The site on this target, a bacterial protein annotated as an N-methyl-D-aspartate receptor NMDAR2C subunit, posed a mixed chemical problem. Its helices displayed leucine, isoleucine and methionine right beside lysines and arginines, so a nanobody had to cover greasy surface while accommodating positive charge. All structures and binding outcomes here were computed, and none came from an experiment.

Target sequence: MIAIAHWQKTWQQLGAEGNVELYELICARYAEPHRRYHTLQHLNECFNHFEQIREQATHPPEVELAIWFHDAIYELASKDNEQKSAEWVRTSVIAHGLPEAIGDRVYSLIMATKHDAIPTSRDAEVLVDVDLGILAAEPERFDEYEQQVRAEYKWVPELIYRRERGKILKGLMGRSQIYSTPLFQDRYEAKARQNLIRSLTKLT

Starting nanobody: QLQLVESGGGLVQAGGSMRLSCAASGSIRNYLLGWHRQAPGKQRELVAAIFGGFTNYDDSVKGRFTISRDNTKNTVYLQMNSLKVEDTAVYYCARDDEDSPGFEYWGQGTQVTVSS

Backbone model:
């Protein structure tokens, strides 16, 4: 659940006290009126997914911090949202008086959430799997998620949207495994692929 | 240019079974494959689709039809059980393309006729 107590606990486990004004700013970003999917709902869903796999993370509070920030900057039609979000967390870690290495690791975690990125650490695998957890949602929630994403891209003509969305979905379906962690491969893989094939047939 | 050739159609009594095959002249690995049908005077409709080991079916055929594939033979199948008169149609095999939002390649079709 998104709450100031959770924000403070994340920072405490890293060795700092969470800045309240920063918390309010982060929450305001996820409440921006152009967001339909990339909202506080998405953030809360990511934390729920992470709770299932928390014990497999090397640095659980660094993964939590990455969750807080990974979509904090989300400008429609921008191609550098992940980079800007990653830079924001890196400067925030330094501003909290924490070691630069923590900021660098969390930066790398957020950069791994780019669709063309390949996670190279345990925690990056965990974060990316958490971010993709929506793919394994119950069919009704998955269909809502797709409508939310379409609404965020309403400025894109339908033919172009269908083409680009189709490429993303086929890319996921073409992987030997969508998820990197054994836990999500066991619990999520089949459900995600069932949702994806259903989505692909709607695009035809 | 990819070619798709359907076979296995014909006349069958209601309640019967039939298996359609679709031979592809090229790879079907990592493509969306589908069976569509078109009854007289009706629009062509998707019946079943497959990508990898995962499938999606039109509600009218769920539990009765099974789509499958053999990547080594570049062949797609449609097993049709408990056939009904309303299943009477020309059945088409289709495959998508990397850069197209829908099915790009189509076979010539095979007639399935279900008699009462």
């Amino acid at each position: 659940m998104i709450a100031i107590a959770h924000w403070q606990k994340t920072w405490q486990q890293l060795g700092a006290e969470g800045n309240v004004e920063l918390y309010e700013l982060i929450c305001a970003r996820y409440a921006e009126p152009h967001r339909r999917y990339h909202t506080l709902q998405h953030l809360n869903e990511c934390f729920n997914h992470f709770e299932q796999i928390r014990e497999q993370a090397t640095h659980p509070p660094e993964v939590e911090l990455a969750i807080w920030f990974h979509d904090a900057i989300y400008e429609l039609a921008s191609k550098d949202n992940e980079q800007k979000s990653a830079e924001w967390v890196r400067t925030s870690v330094i501003a909290h008086g924490l070691p630069e290495a923590i900021g660098d690791r969390v930066y790398s975690l957020i950069m791994a959430t780019k669709h063309d990125a390949i996670p190279t650490s345990r925690d990056a695998e965990v974060l990316v799997d958490v971010d993709l957890g929506i793919l394994a949602a119950e069919p009704e929630r998955f269909d809502e998620y797709e409508q939310q994403v379409r609404a965020e891209y309403k400025w894109v003509p339908e033919l172009i949207y269908r083409r680009e969305r189709g490429k993303i979905l086929k890319g996921l379906m073409g992987r030997s495994q969508i998820y990197s962690t054994p836990l999500f491969q066991d619990r999520y893989e089949a459900k995600a692929r069932q949702n994806l094939i259903r989505s692909l047939t709607k695009l035809t | 240019q990819l070619q798709l050739v359907e076979s296995g159609g014909g006349l069958v009594q209601a309640g019967g079974s039939m298996r359609l095959s679709c031979a592809a002249s090229g790879s079907i690995r990592n493509y969306l494959l589908g069976w569509h049908r078109q009854a007289p005077g009706k629009q062509r409709e998707l019946v079943a689709a497959i990508f990898g080991g995962f499938t999606n079916y039109d509600d009218s055929v769920k539990g009765r039809f099974t789509i499958s594939r053999d990547n080594t033979k570049n062949t797609v199948y449609l097993q049709m059980n408990s056939l009904k008169v309303e299943d009477t149609a020309v059945y088409y095999c289709a495959r998508d393309d990397e850069d197209s939002p829908g099915f790009e390649y189509w076979g010539q079709g095979t007639q399935v006729t279900v008699s009462s």

Numbering runs sequentially along each chain, without an antibody scheme. Each variant was compared with its parent, the best design up to that point.

## Variant 1: positions 51 and 96

Combining F to Y at position 51 in CDR2 with D to N at position 96 in CDR3 greatly reduced predicted binding. In the parent, F51 lay against target K170 and M173, and D96 formed a salt bridge with that lysine. The variant could not be placed reliably, so contacts did not reveal which replacement was responsible. Both were dropped.

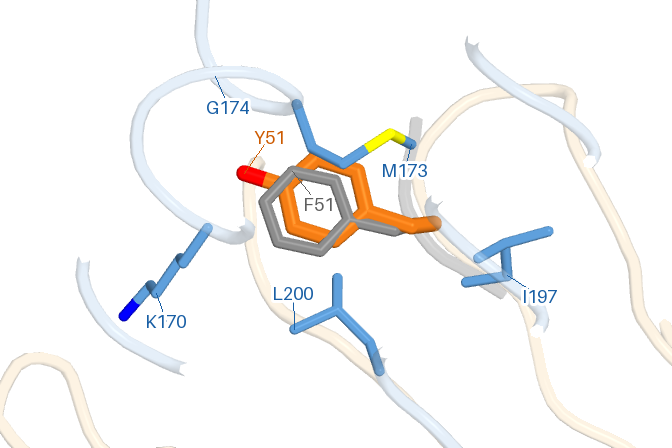
F to Y at position 51 near target K170, M173 and L200, with the old side chain gray, the new one orange and target residues blue. Dashes in these pictures mark polar contacts in a single prediction; only those that persist from model to model count as bonds in the text.

## Variant 2: positions 51 and 54

F to L at position 51 plus F to Y at position 54, both in CDR2, left predicted binding essentially unchanged, and the parent stayed. L51 kept target M173 but exchanged K170 for I197. Y54 retained the old ring's contacts with target A190 and R193 and added M173. The replacements could have been individually neutral or have offset each other.

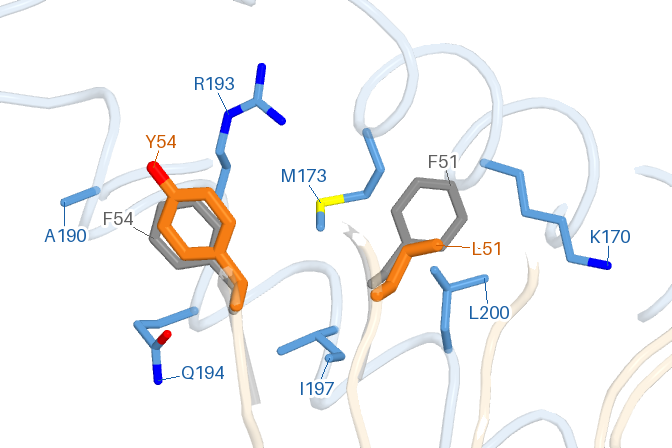
F to L at position 51 and F to Y at position 54, with target K170, M173, A190, R193 and I197.

## Variant 3: positions 56 and 97

Together, N to K at position 56 in CDR2 and D to S at position 97 in CDR3 were predicted to be harmless, but were not kept. N56 had touched target I197 and R198 and hydrogen-bonded to T201, whereas K56 simply rested against R198 and T201. S97 preserved the hydrogen bond to target K170, as expected for a bond made through the backbone.

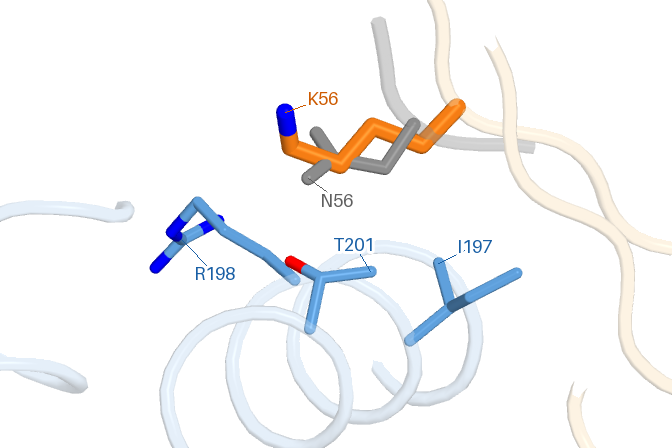
N to K at position 56 beside target I197, R198 and T201.

## Variant 4: position 100

With S to E at position 100 in CDR3, the design ranked about level with the parent, which remained in place. A backbone hydrogen bond to target K170 gave way to a salt bridge with R163, apparently an even trade.

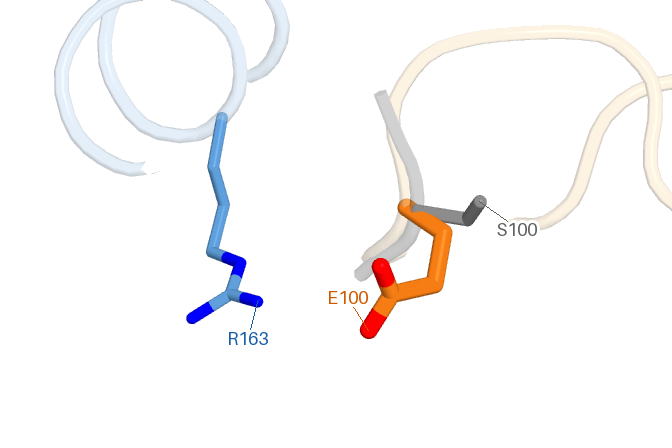
S to E at position 100 beside target R163.

## Variant 5: position 96

D to G at position 96 made no real difference to predicted affinity and was not adopted. The salt bridge to target K170 disappeared, but the backbone of binder E98 picked up that lysine, and binder P101 reached target L203. The loop may have compensated by settling differently.

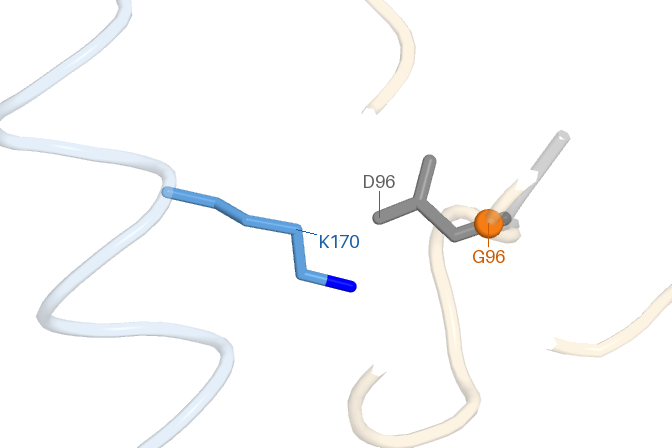
D to G at position 96 beside target K170.

## Variant 6: position 54

Predicted affinity was much higher after F to T at position 54, and this variant became the parent. The ring had leaned on target A190 and R193, while threonine met M173, R193 and I197. Binder L32 in CDR1 also gained target I197 and T201. The smaller, branched side chain probably let the nanobody sit more snugly on the hydrophobic patch.

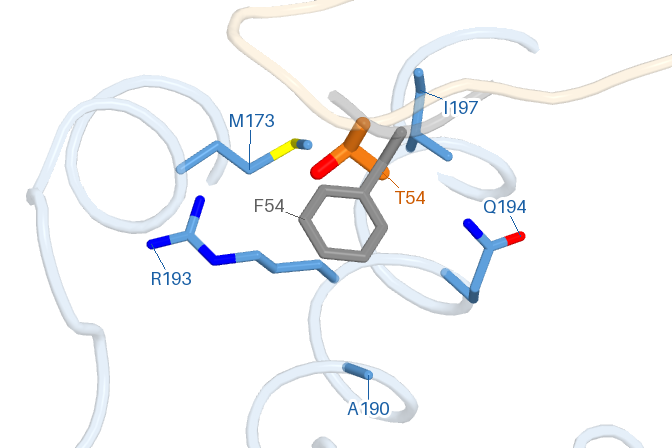
F to T at position 54 among target M173, A190, R193, Q194 and I197.

## Variant 7: position 101

P to F at position 101 in CDR3 ranked lower and was discarded. Proline had contacted target L159 and R162; phenylalanine spread over R162, R163, G166 and L203. That wider reach did not explain the decline, though proline's rigidity may have helped shape the loop.

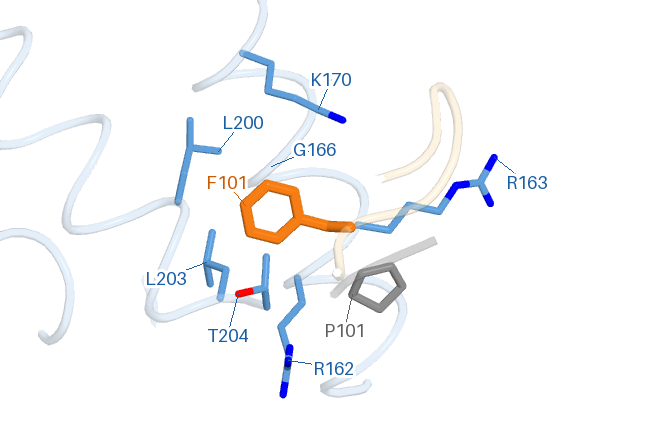
P to F at position 101 near target R162, R163, G166 and L203.

## Variant 8: position 97

D to T at position 97 was predicted to be helpful and was carried forward. Both residues made the same backbone hydrogen bond to target K170, so the contacts offered no explanation. Since serine had brought no gain, albeit in a double replacement, threonine's branching may have steadied the loop.

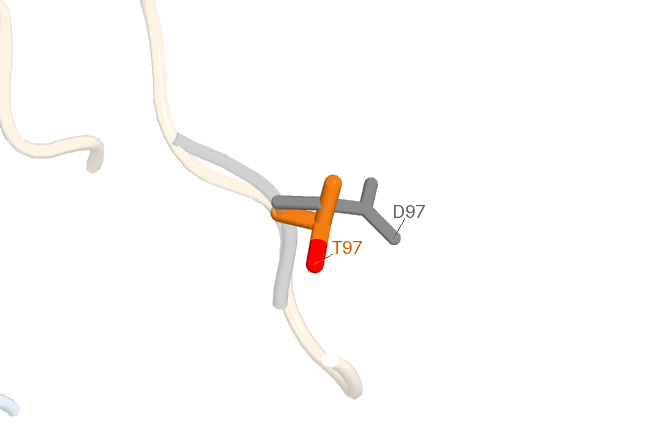
D to T at position 97, with no target residue near enough to draw.

## Variant 9: positions 51 and 56

Pairing F to L at position 51 with N to S at position 56 lowered predicted affinity, so neither was kept. F51 by now touched target K170, M173 and L200, whereas leucine reached M173 and I197. Serine stayed on target I197, as asparagine had. The lost ring contacts were a plausible cause, but the pairing did not isolate them.

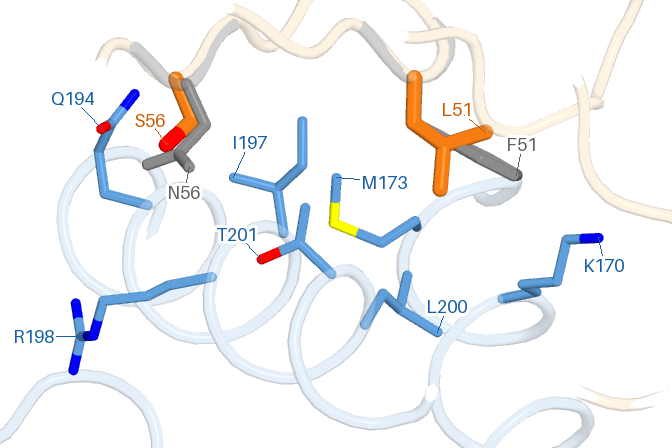
F to L at position 51 and N to S at position 56, with target K170, M173, I197 and L200.

## Variant 10: positions 51 and 56

The variant with F to V at position 51 and N to Y at position 56 ranked far lower and was set aside. No trustworthy bound arrangement emerged. Valine may have been too short to span target K170, M173 and L200, or tyrosine too bulky beside I197.

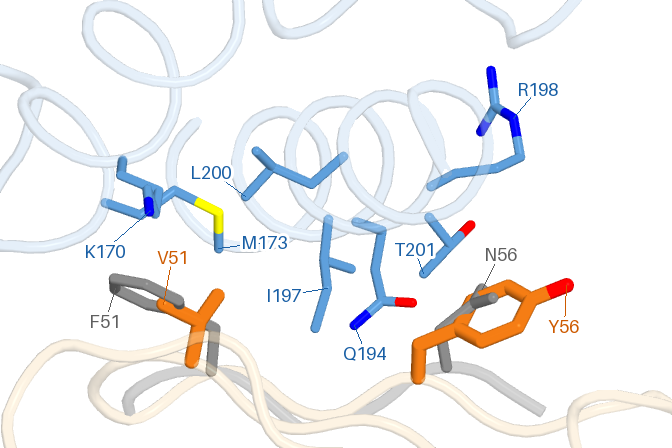
F to V at position 51 and N to Y at position 56, with target K170, M173, I197 and L200.

## Variant 11: positions 56 and 102

N to V at position 56, together with G to F at position 102 in CDR3, improved predicted binding, and both entered the parent. Valine kept the contact with target I197, giving it a nonpolar partner. Glycine had only grazed target L203 and T204, but F102 lay against L159, R162, R163 and T204. Aromatic rings can pack well on leucine and arginine, so either replacement, or both, could have contributed.

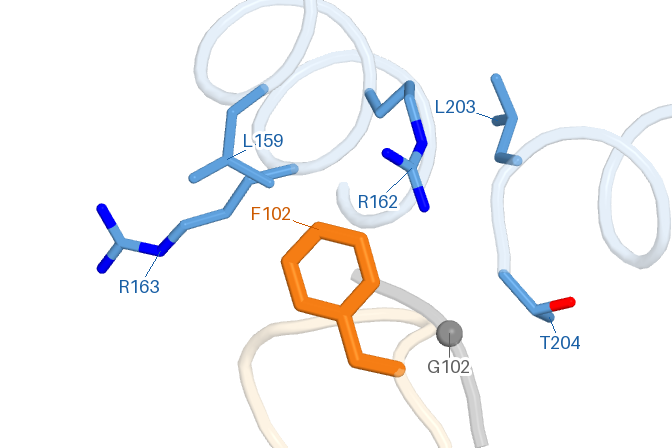
G to F at position 102 among target L159, R162, R163, L203 and T204.

## Variant 12: position 103

Predicted binding held steady with F to H at position 103 in CDR3, and the parent was retained. Either ring rested on target T204, suggesting that this edge of the site tolerated a more polar side chain.

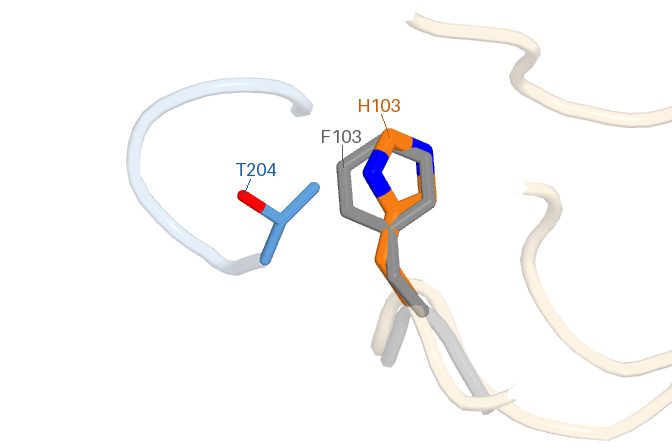
F to H at position 103 beside target T204.

## Variant 13: position 100

S to Q at position 100 was predicted to be harmful and was left out. Glutamine kept contact with target R163 and added K167, but lost the backbone hydrogen bond to K170. Glutamate had lost that bond without penalty in an earlier parent, perhaps because it supplied a salt bridge that neutral glutamine could not. Binder L32 also slipped off target L200, and binder F102 off target L159.

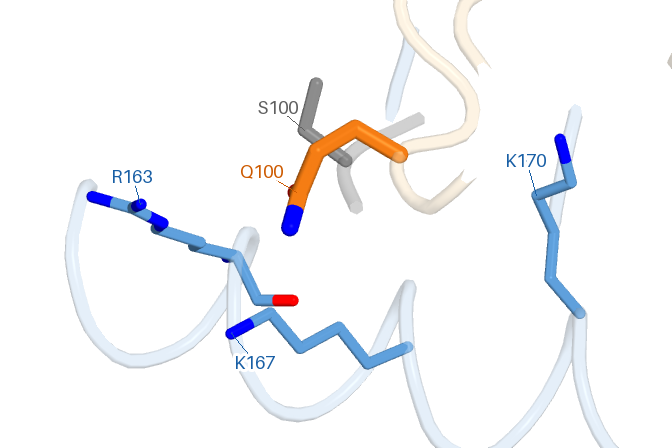
S to Q at position 100 near target R163, K167 and K170.

## Variant 14: position 99

D to W at position 99 in CDR3 sharply reduced predicted binding and was rejected. The aspartate had formed a salt bridge with target K167 in the starting design and with R163 in this parent. Tryptophan merely brushed K167, and binder S100 lost its hydrogen bond to target K170. A large, uncharged ring seemed a poor match for this basic patch.

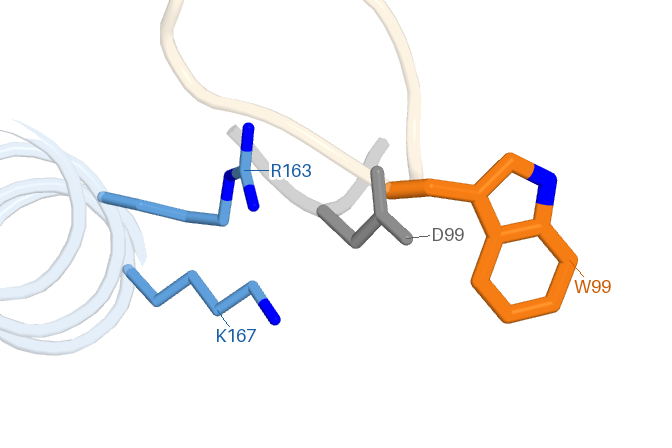
D to W at position 99 beside target R163 and K167.

## Variant 15: position 51

On its own, F to Y at position 51 gave a much lower predicted affinity, and the parent stood. Tyrosine still touched target K170 and M173 but exchanged L200 for I197. Its hydroxyl may have been hard to accommodate in these largely nonpolar surroundings. This replacement alone could therefore have accounted for variant 1.

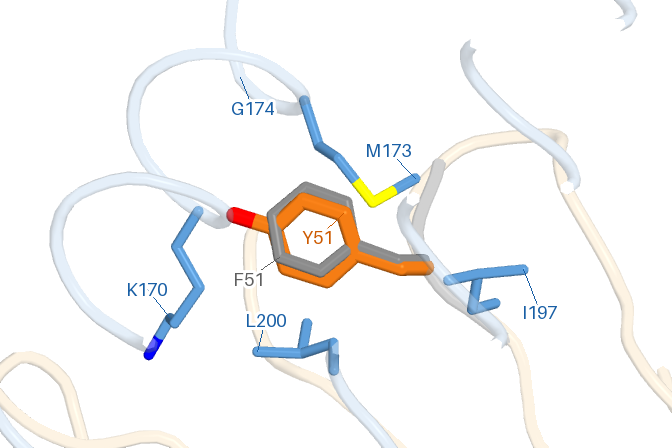
F to Y at position 51 among target K170, M173, G174, I197 and L200.

## Variant 16: position 51

F to P at position 51 ranked far below the parent and was not kept. The complex was too uncertain to assign contacts. Proline removed the ring that had covered target K170, M173 and L200, and may also have distorted the CDR2 backbone.

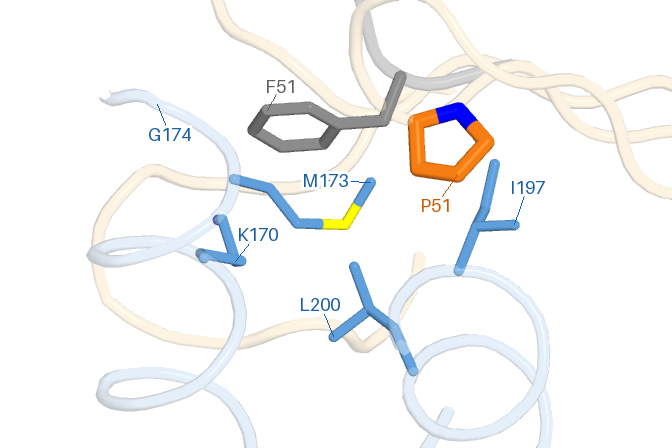
F to P at position 51, overlaid on the parent's pose, near target K170, M173, I197 and L200.

## What the predictions favored

The best design was variant 11, which ranked far higher than the start. It carried F to T at position 54, N to V at position 56, D to T at position 97 and G to F at position 102.

Final nanobody: QLQLVESGGGLVQAGGSMRLSCAASGSIRNYLLGWHRQAPGKQRELVAAIFGGTTVYDDSVKGRFTISRDNTKNTVYLQMNSLKVEDTAVYYCARDTEDSPFFEYWGQGTQVTVSS

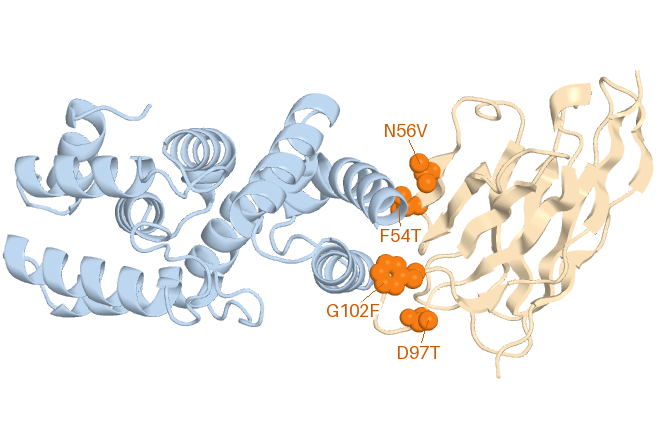
The whole final complex, with the target pale blue, the binder pale orange and side chains that differ from the start as orange spheres.

On the hydrophobic patch, the predictions favored phenylalanine at binder position 51, against target K170, M173 and L200. A compact threonine at 54 suited the surface around target M173 and I197 much better than phenylalanine, while binder L32 and V56 added nonpolar cover for I197.

In CDR3, they favored an acid at 99 facing the target's basic residues, threonine at 97, serine at 100 and proline at 101, with backbone hydrogen bonds to target K170. An aromatic ring at 102 covered target L159, R162 and R163, although its predicted benefit was seen only together with V56. Glycine at 96, glutamate at 100 and histidine at 103 were tolerated without gain.

The predictions argued most strongly against tyrosine or proline at 51 and tryptophan at 99, and also against glutamine at 100 and phenylalanine at 101. No variant lacking F51 ranked above its parent.